The target is the cellobiose-specific IIA component of a phosphotransferase system from Mycoplasmatota. The binding site is a helical surface where phenylalanines, alanines and threonines lie among acidic side chains, and the binder is a nanobody. All structures and binding outcomes described here come from computation, with no laboratory measurement.

Target sequence: MAKTWNFEEISFTIIAFAGEAKGHAMGAINAAKNGRFEEAENLIEEAEKSILTAEKTHMDIVSAEAGGEKITFPILFIHAEDQLLTTQTIILLAKEFIDVYKKIGK

Starting nanobody: ELQLVESGGGLVQAGGSLTVSCAASGRTDEIDAMGWSRQAPGKERELVAVILDTGYANYADTVKGRFTISRDNAKNTLYLQMNSLKPEDTAMYYCAAYTFGEGLTSYWGQGTQVTVSG

Here is the predicted structure of the unmutated complex.
């Protein structure tokens, strides 16, 4: 029996968690730019916690489809996936920017 | 065990303001996010806003700039401040709580009526 997915709720919450993670990652870059490296690292940790929740929800859907469940999803879910994936990239780049600022700061 | 009780609905004139509240009780330590949905007569239920336990919020475009969702974690109470109300905001407003244990699970209250007269 197919599981009923509330993609509106799923998408709305993924977008919220991804947006929070993006804010933390951008804040980490700003903190590092200003020499506040401990704050920058803490903000990266916060970003990773936020996005983990969104990633778990995504994986549950992927796992259900891999297990044979037929899944149809709306455009809103595609938007949520865009926010998730772009935020993952922003977090990776924010870590690199922190390293750069550490190396050029004295 | 998780229970959600909305309050604060009522009649308000167009252009006015109203705050609705939602008290959460029971197993509140597992709540990852809370939100408000609404259902107008003859329409499908729609999400209005979601807020994370950190205070980060996401809003539907139809209410952005007019509504503010907020949360008092110490009291386990969710709020929706509604400003610049329009007749089309007339709806039953439902509180929701979301947990992300093994996927998304949602819990709903019974709703509180907001009526905007023009």

Numbering runs sequentially along each chain and follows no antibody scheme. In the starting model, the nanobody's CDR2 loop covers target F12 through E20, while CDR3 reaches target E9, I10, T13, F17, T53 and D60. From the framework, L47 meets target E8, E9 and F12, and W108 rests on target E9. Each mutant is made from the incumbent, the best design so far, and compared with it. Substitutions are always in the nanobody.

The first mutant, V50N in CDR2 with S106R in CDR3, comes out far behind in the prediction. V50 sits against target F12 and T13, and S106 hydrogen-bonds to target E9. The mutant cannot be placed reliably, so its contacts are unknown. Asparagine may be too polar beside a phenyl ring, and arginine may be too long despite its complementary charge.

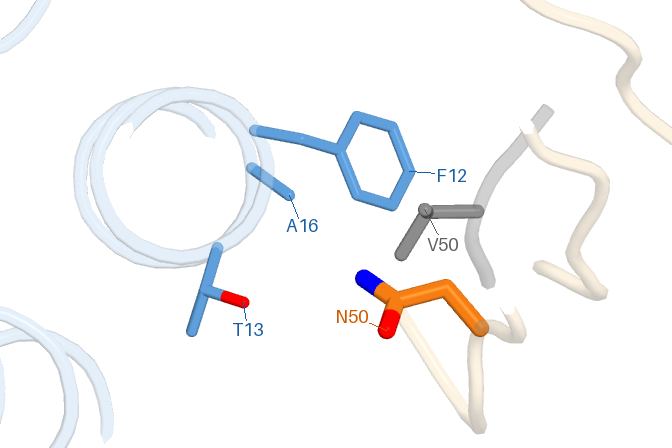
V50N beside target F12, T13 and A16, with the old side chain gray, the new one orange and target residues blue. Each close-up shows one of several predicted models, with close polar atoms joined by dashes; the text counts only contacts that most of the models share.

Pairing Y56F in CDR2 with Y98N in CDR3 puts the mutant far behind, without a dependable bound model. Y56 lies over target A16, G19 and E20, while Y98 both packs against and hydrogen-bonds to target E9. Losing a whole ring at 98 is plausibly more costly than losing a hydroxyl at 56.

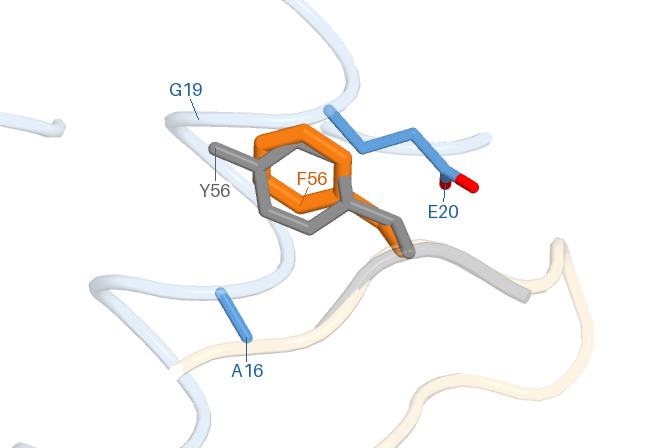
Y56F, overlaid on the incumbent's pose, near target A16, G19 and E20.

N58Y in CDR2 and G103A in CDR3 together finish far behind. N58 touches target F12 and A16 and hydrogen-bonds to the F12 backbone, and the backbone of G103 bonds to target D60. Added bulk could disturb either bond, though no trustworthy complex emerges to show it.

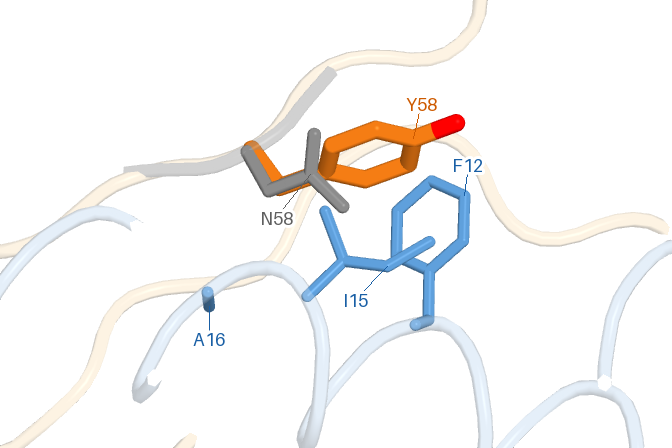
N58Y, overlaid on the incumbent's pose, near target F12, I15 and A16.

With Y56N and N58Y, the prediction drops far behind and leaves the docking unresolved. The original residues both touch target A16, and the mutant simply swaps their ring and amide. The composition is unchanged, which suggests that where the ring sits matters.

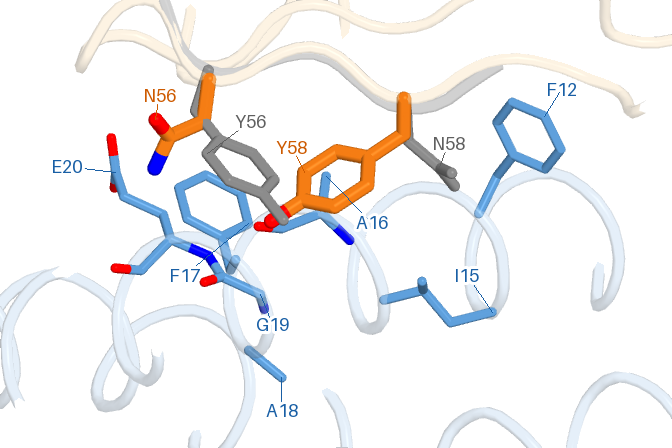
N58Y and Y56N, overlaid on the incumbent's pose, along target F12 and I15 through E20.

Two CDR3 substitutions, E102W and L104Y, come out far behind. E102 only grazes target D60, whereas L104 nestles against target E9 and I10. Two large rings bearing polar groups may be hard to accommodate, but the new arrangement is too uncertain to tell.

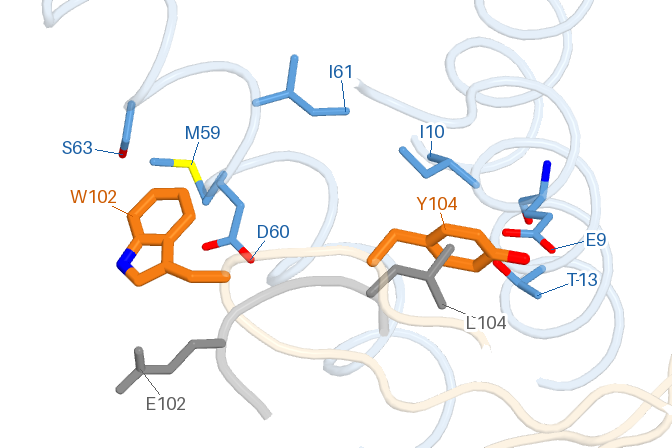
L104Y and E102W, overlaid on the incumbent's pose, near target E9, I10, T13 and D60.

D32F in CDR1, combined with V50L, lands far behind, with no settled binding geometry. D32 is at the fringe of target F17, and V50 meets target F12 and T13. Leucine preserves hydrophobicity, so any trouble at 50 would likely come from size or shape.

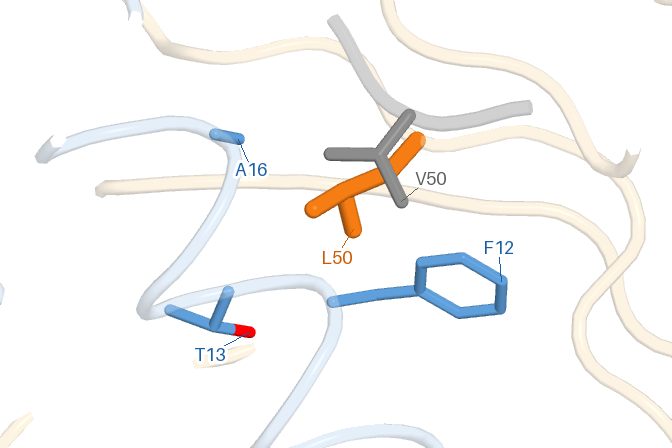
V50L beside target F12, T13 and A16.

The CDR3 pair Y98F and L104F comes out ahead in the prediction and becomes the incumbent. F98 gives up tyrosine's hydrogen bond to target E9 but keeps the packing, so that bond appears dispensable. F104 touches target E9 and I10 as leucine did, perhaps covering their hydrocarbon portions more fully. Neither substitution can be credited alone.

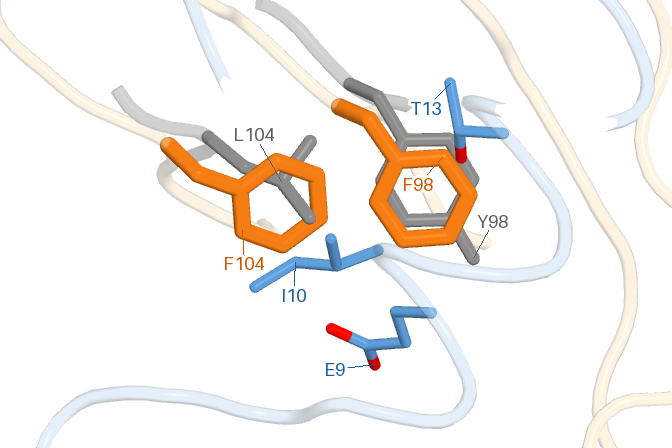
L104F and Y98F beside target E9, I10 and T13.

T54S in CDR2 with F100H in CDR3 moves ahead, and both are carried forward. Serine keeps threonine's hydrogen bond to target E20 while shedding its packing there. F100 lay against target T13, F17, T53 and T57; H100 retains the T53 contact and hydrogen-bonds to T57. Nanobody F98 and F104 now also reach target T13. A smaller, polar ring may suit the threonines and let its neighbours settle closer.

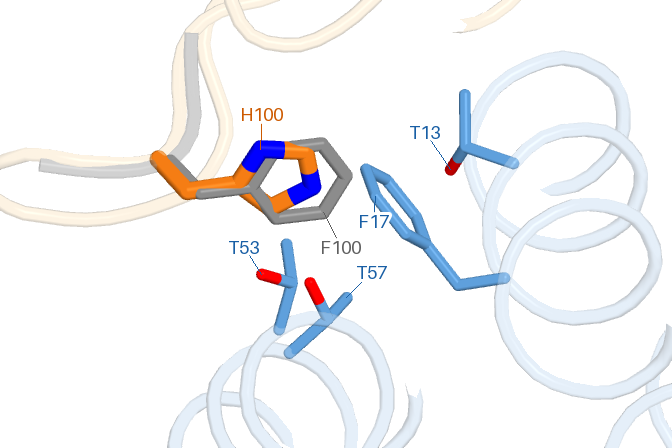
F100H among target T13, F17, T53 and T57.

Introducing V50T and S54R leaves the mutant far behind, its position on the target unclear. In the incumbent, V50 contacts target F12 and S54 bonds to target E20. Threonine resembles valine in shape but brings a hydroxyl to a nonpolar contact, and arginine may overshoot a partner that serine already reaches.

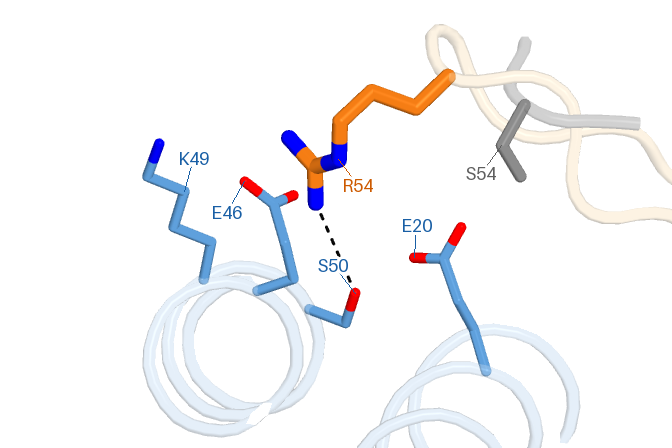
S54R with target E20, E46, K49 and S50.

When S54R is paired with F98H, the result is far behind and yields no credible complex. Besides replacing the serine that bonds to target E20, this puts a smaller, more polar ring where F98 covers target E9 and T13. Either change could be responsible.

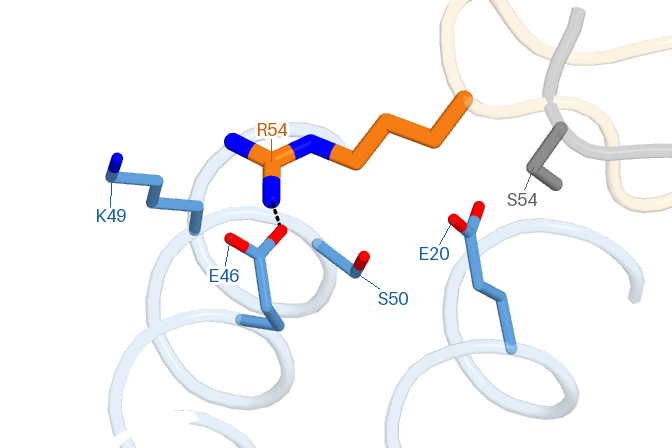
S54R near target E20, E46, K49 and S50.

L52D in CDR2, together with F98N, falls far behind. L52 spans target A16, F17 and E20, so aspartate would remove hydrophobic cover and bring like charges together. Asparagine at 98 would forfeit the ring against target E9 and T13. Both explanations rest on the old contacts, since the new ones cannot be resolved.

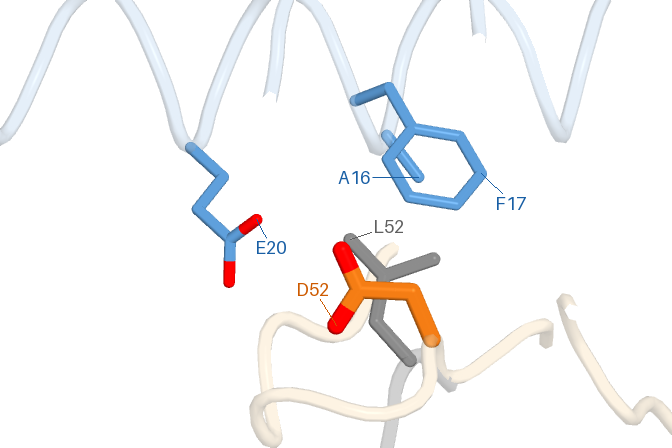
L52D, overlaid on the incumbent's pose, near target A16, F17 and E20.

The mutant carrying S54R and G103S comes out behind in the prediction. R54 trades the hydrogen bond to target E20 for a salt bridge with target E46. S103 bonds to target K3, where glycine only brushed target D60. Meanwhile, nanobody N58 loses its bond to the backbone of target F12. The new polar links apparently fail to make up for those given away.

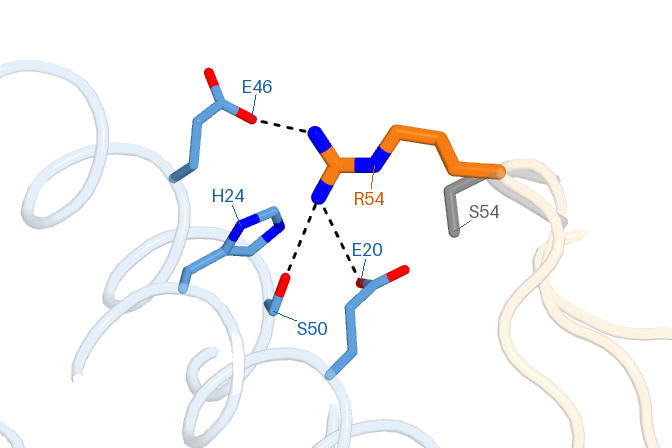
S54R with target E20, H24, E46 and S50.

D32I with Y56M comes out about level, so the incumbent stays. I32 turns a marginal contact with target F17 into packing, and M56 covers target A16, G19 and E20 as tyrosine did, suggesting that a ring is optional there. Nanobody N58 gains packing against target F12, and H100 gains packing and a backbone hydrogen bond at target K56. However, H100 leaves target T53 and F98 leaves target T13, so gains and losses may cancel.

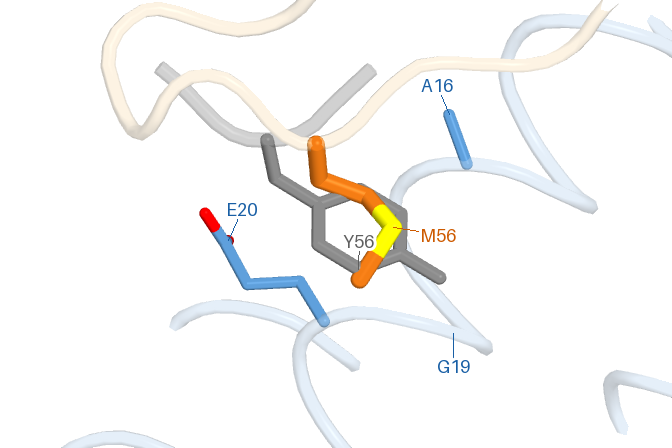
Y56M over target A16, G19 and E20.

V50P and Y56E send the prediction far behind, with no clear docking. Proline could distort the backbone where valine meets target F12. Glutamate replaces tyrosine's broad cover of target A16, G19 and E20 with a charge that E20 would probably repel.

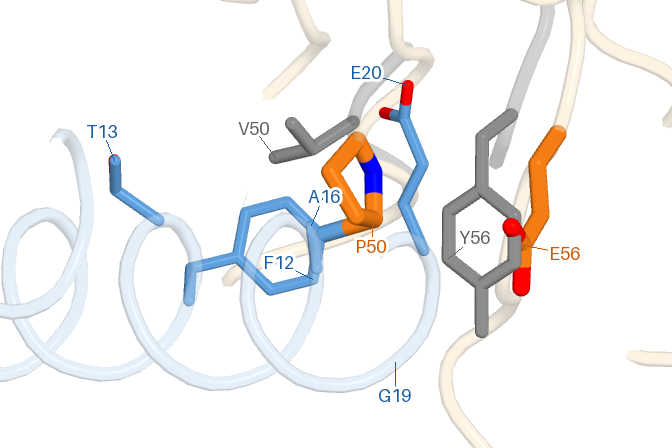
Y56E and V50P with target F12, T13, A16, G19 and E20.

Combining D32V with S106Y gives a mutant that trails far behind and cannot be positioned with confidence. Position 32, at the edge of target F17, accepted the similar isoleucine. Suspicion therefore falls more on tyrosine, which may not fit where S106 bonds to target E9.

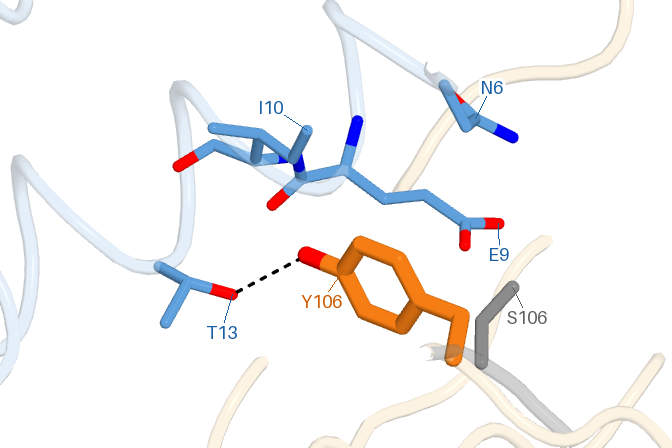
S106Y near target N6, E9, I10 and T13.

The CDR2 substitutions L52M and Y59R come out far behind. L52 fits against target A16, F17 and E20, while Y59 scarcely reaches target F12. These contacts do not readily explain so large a drop, and the mutant's model is too doubtful to help.

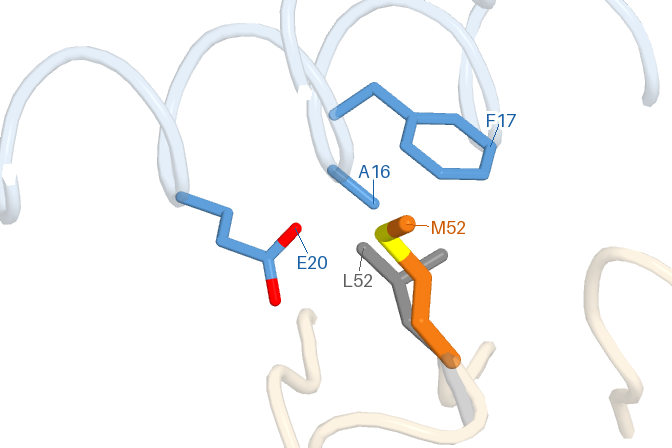
L52M, overlaid on the incumbent's pose, near target A16, F17 and E20.

L52F plus Y56S ends up far behind, lacking a convincing bound arrangement. L52 and Y56 share the surface around target A16 and E20. Phenylalanine may crowd one side of that patch, while serine may leave target G19 uncovered.

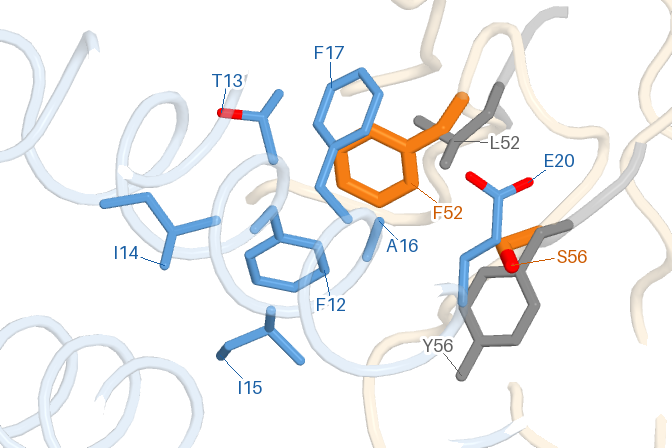
L52F and Y56S, overlaid on the incumbent's pose, along target F12 through F17 and E20.

N58V in CDR2 with G101D in CDR3 comes out ahead in the prediction and takes over as incumbent. N58 bonded to the backbone of target F12 and touched target A16. Valine gives up the bond and packs against target F12, I15 and A16, a nonpolar patch that should suit a compact hydrophobic side chain. Position 101 makes no consistent target contact before or after. Valine is thus the likelier contributor, although aspartate could influence the loop's shape.

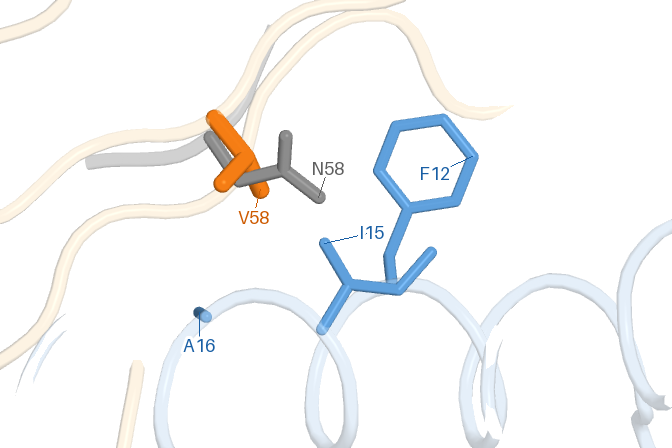
N58V beside target F12, I15 and A16.

This mutant is the best overall, carrying T54S, N58V, Y98F, F100H, G101D and L104F. It comes out far ahead of the starting nanobody in the prediction, and its interface is modelled with moderate confidence.

Final nanobody: ELQLVESGGGLVQAGGSLTVSCAASGRTDEIDAMGWSRQAPGKERELVAVILDSGYAVYADTVKGRFTISRDNAKNTLYLQMNSLKPEDTAMYYCAAFTHDEGFTSYWGQGTQVTVSG

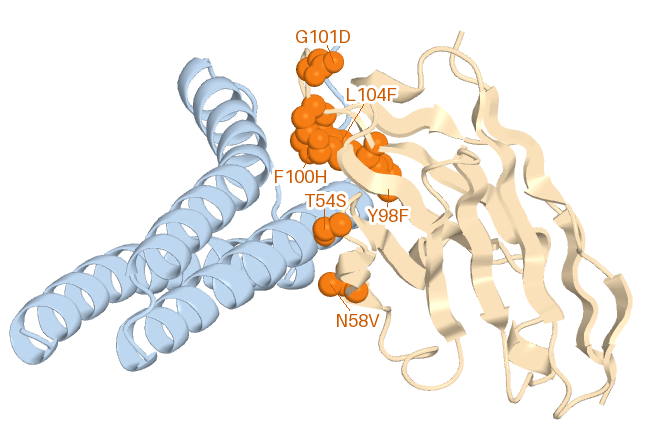
The whole final complex, with the target pale blue, the nanobody pale orange and side chains that differ from the start as orange spheres.

Against this target, the predictions favor closely fitted hydrophobic cover along the helix from E8 to E20. In CDR2, that means valines at 50 and 58 around target F12, leucine at 52 over target A16 and F17, and tyrosine or possibly methionine at 56 across target G19. In CDR3, phenylalanines at 98 and 104 together cover target E9, I10 and T13. Framework L47 and W108 add to this packing, though neither was varied.

Modestly sized polar residues are favored around that core: serine at 54 for target E20, serine at 106 for target E9, and histidine at 100 against target T53, although its bond to target T57 is absent from the final model.

The predictions disfavor mutants that replace V50 or L52, put asparagine or histidine at 98, bring acidic residues near target E20, or add bulk at 54, 103 or 106, as well as those with tyrosine at 58. Because the substitutions came in pairs, these warnings about single positions are inferences. Overall, the favored designs can afford to lose a hydrogen bond when well-matched packing remains or takes its place.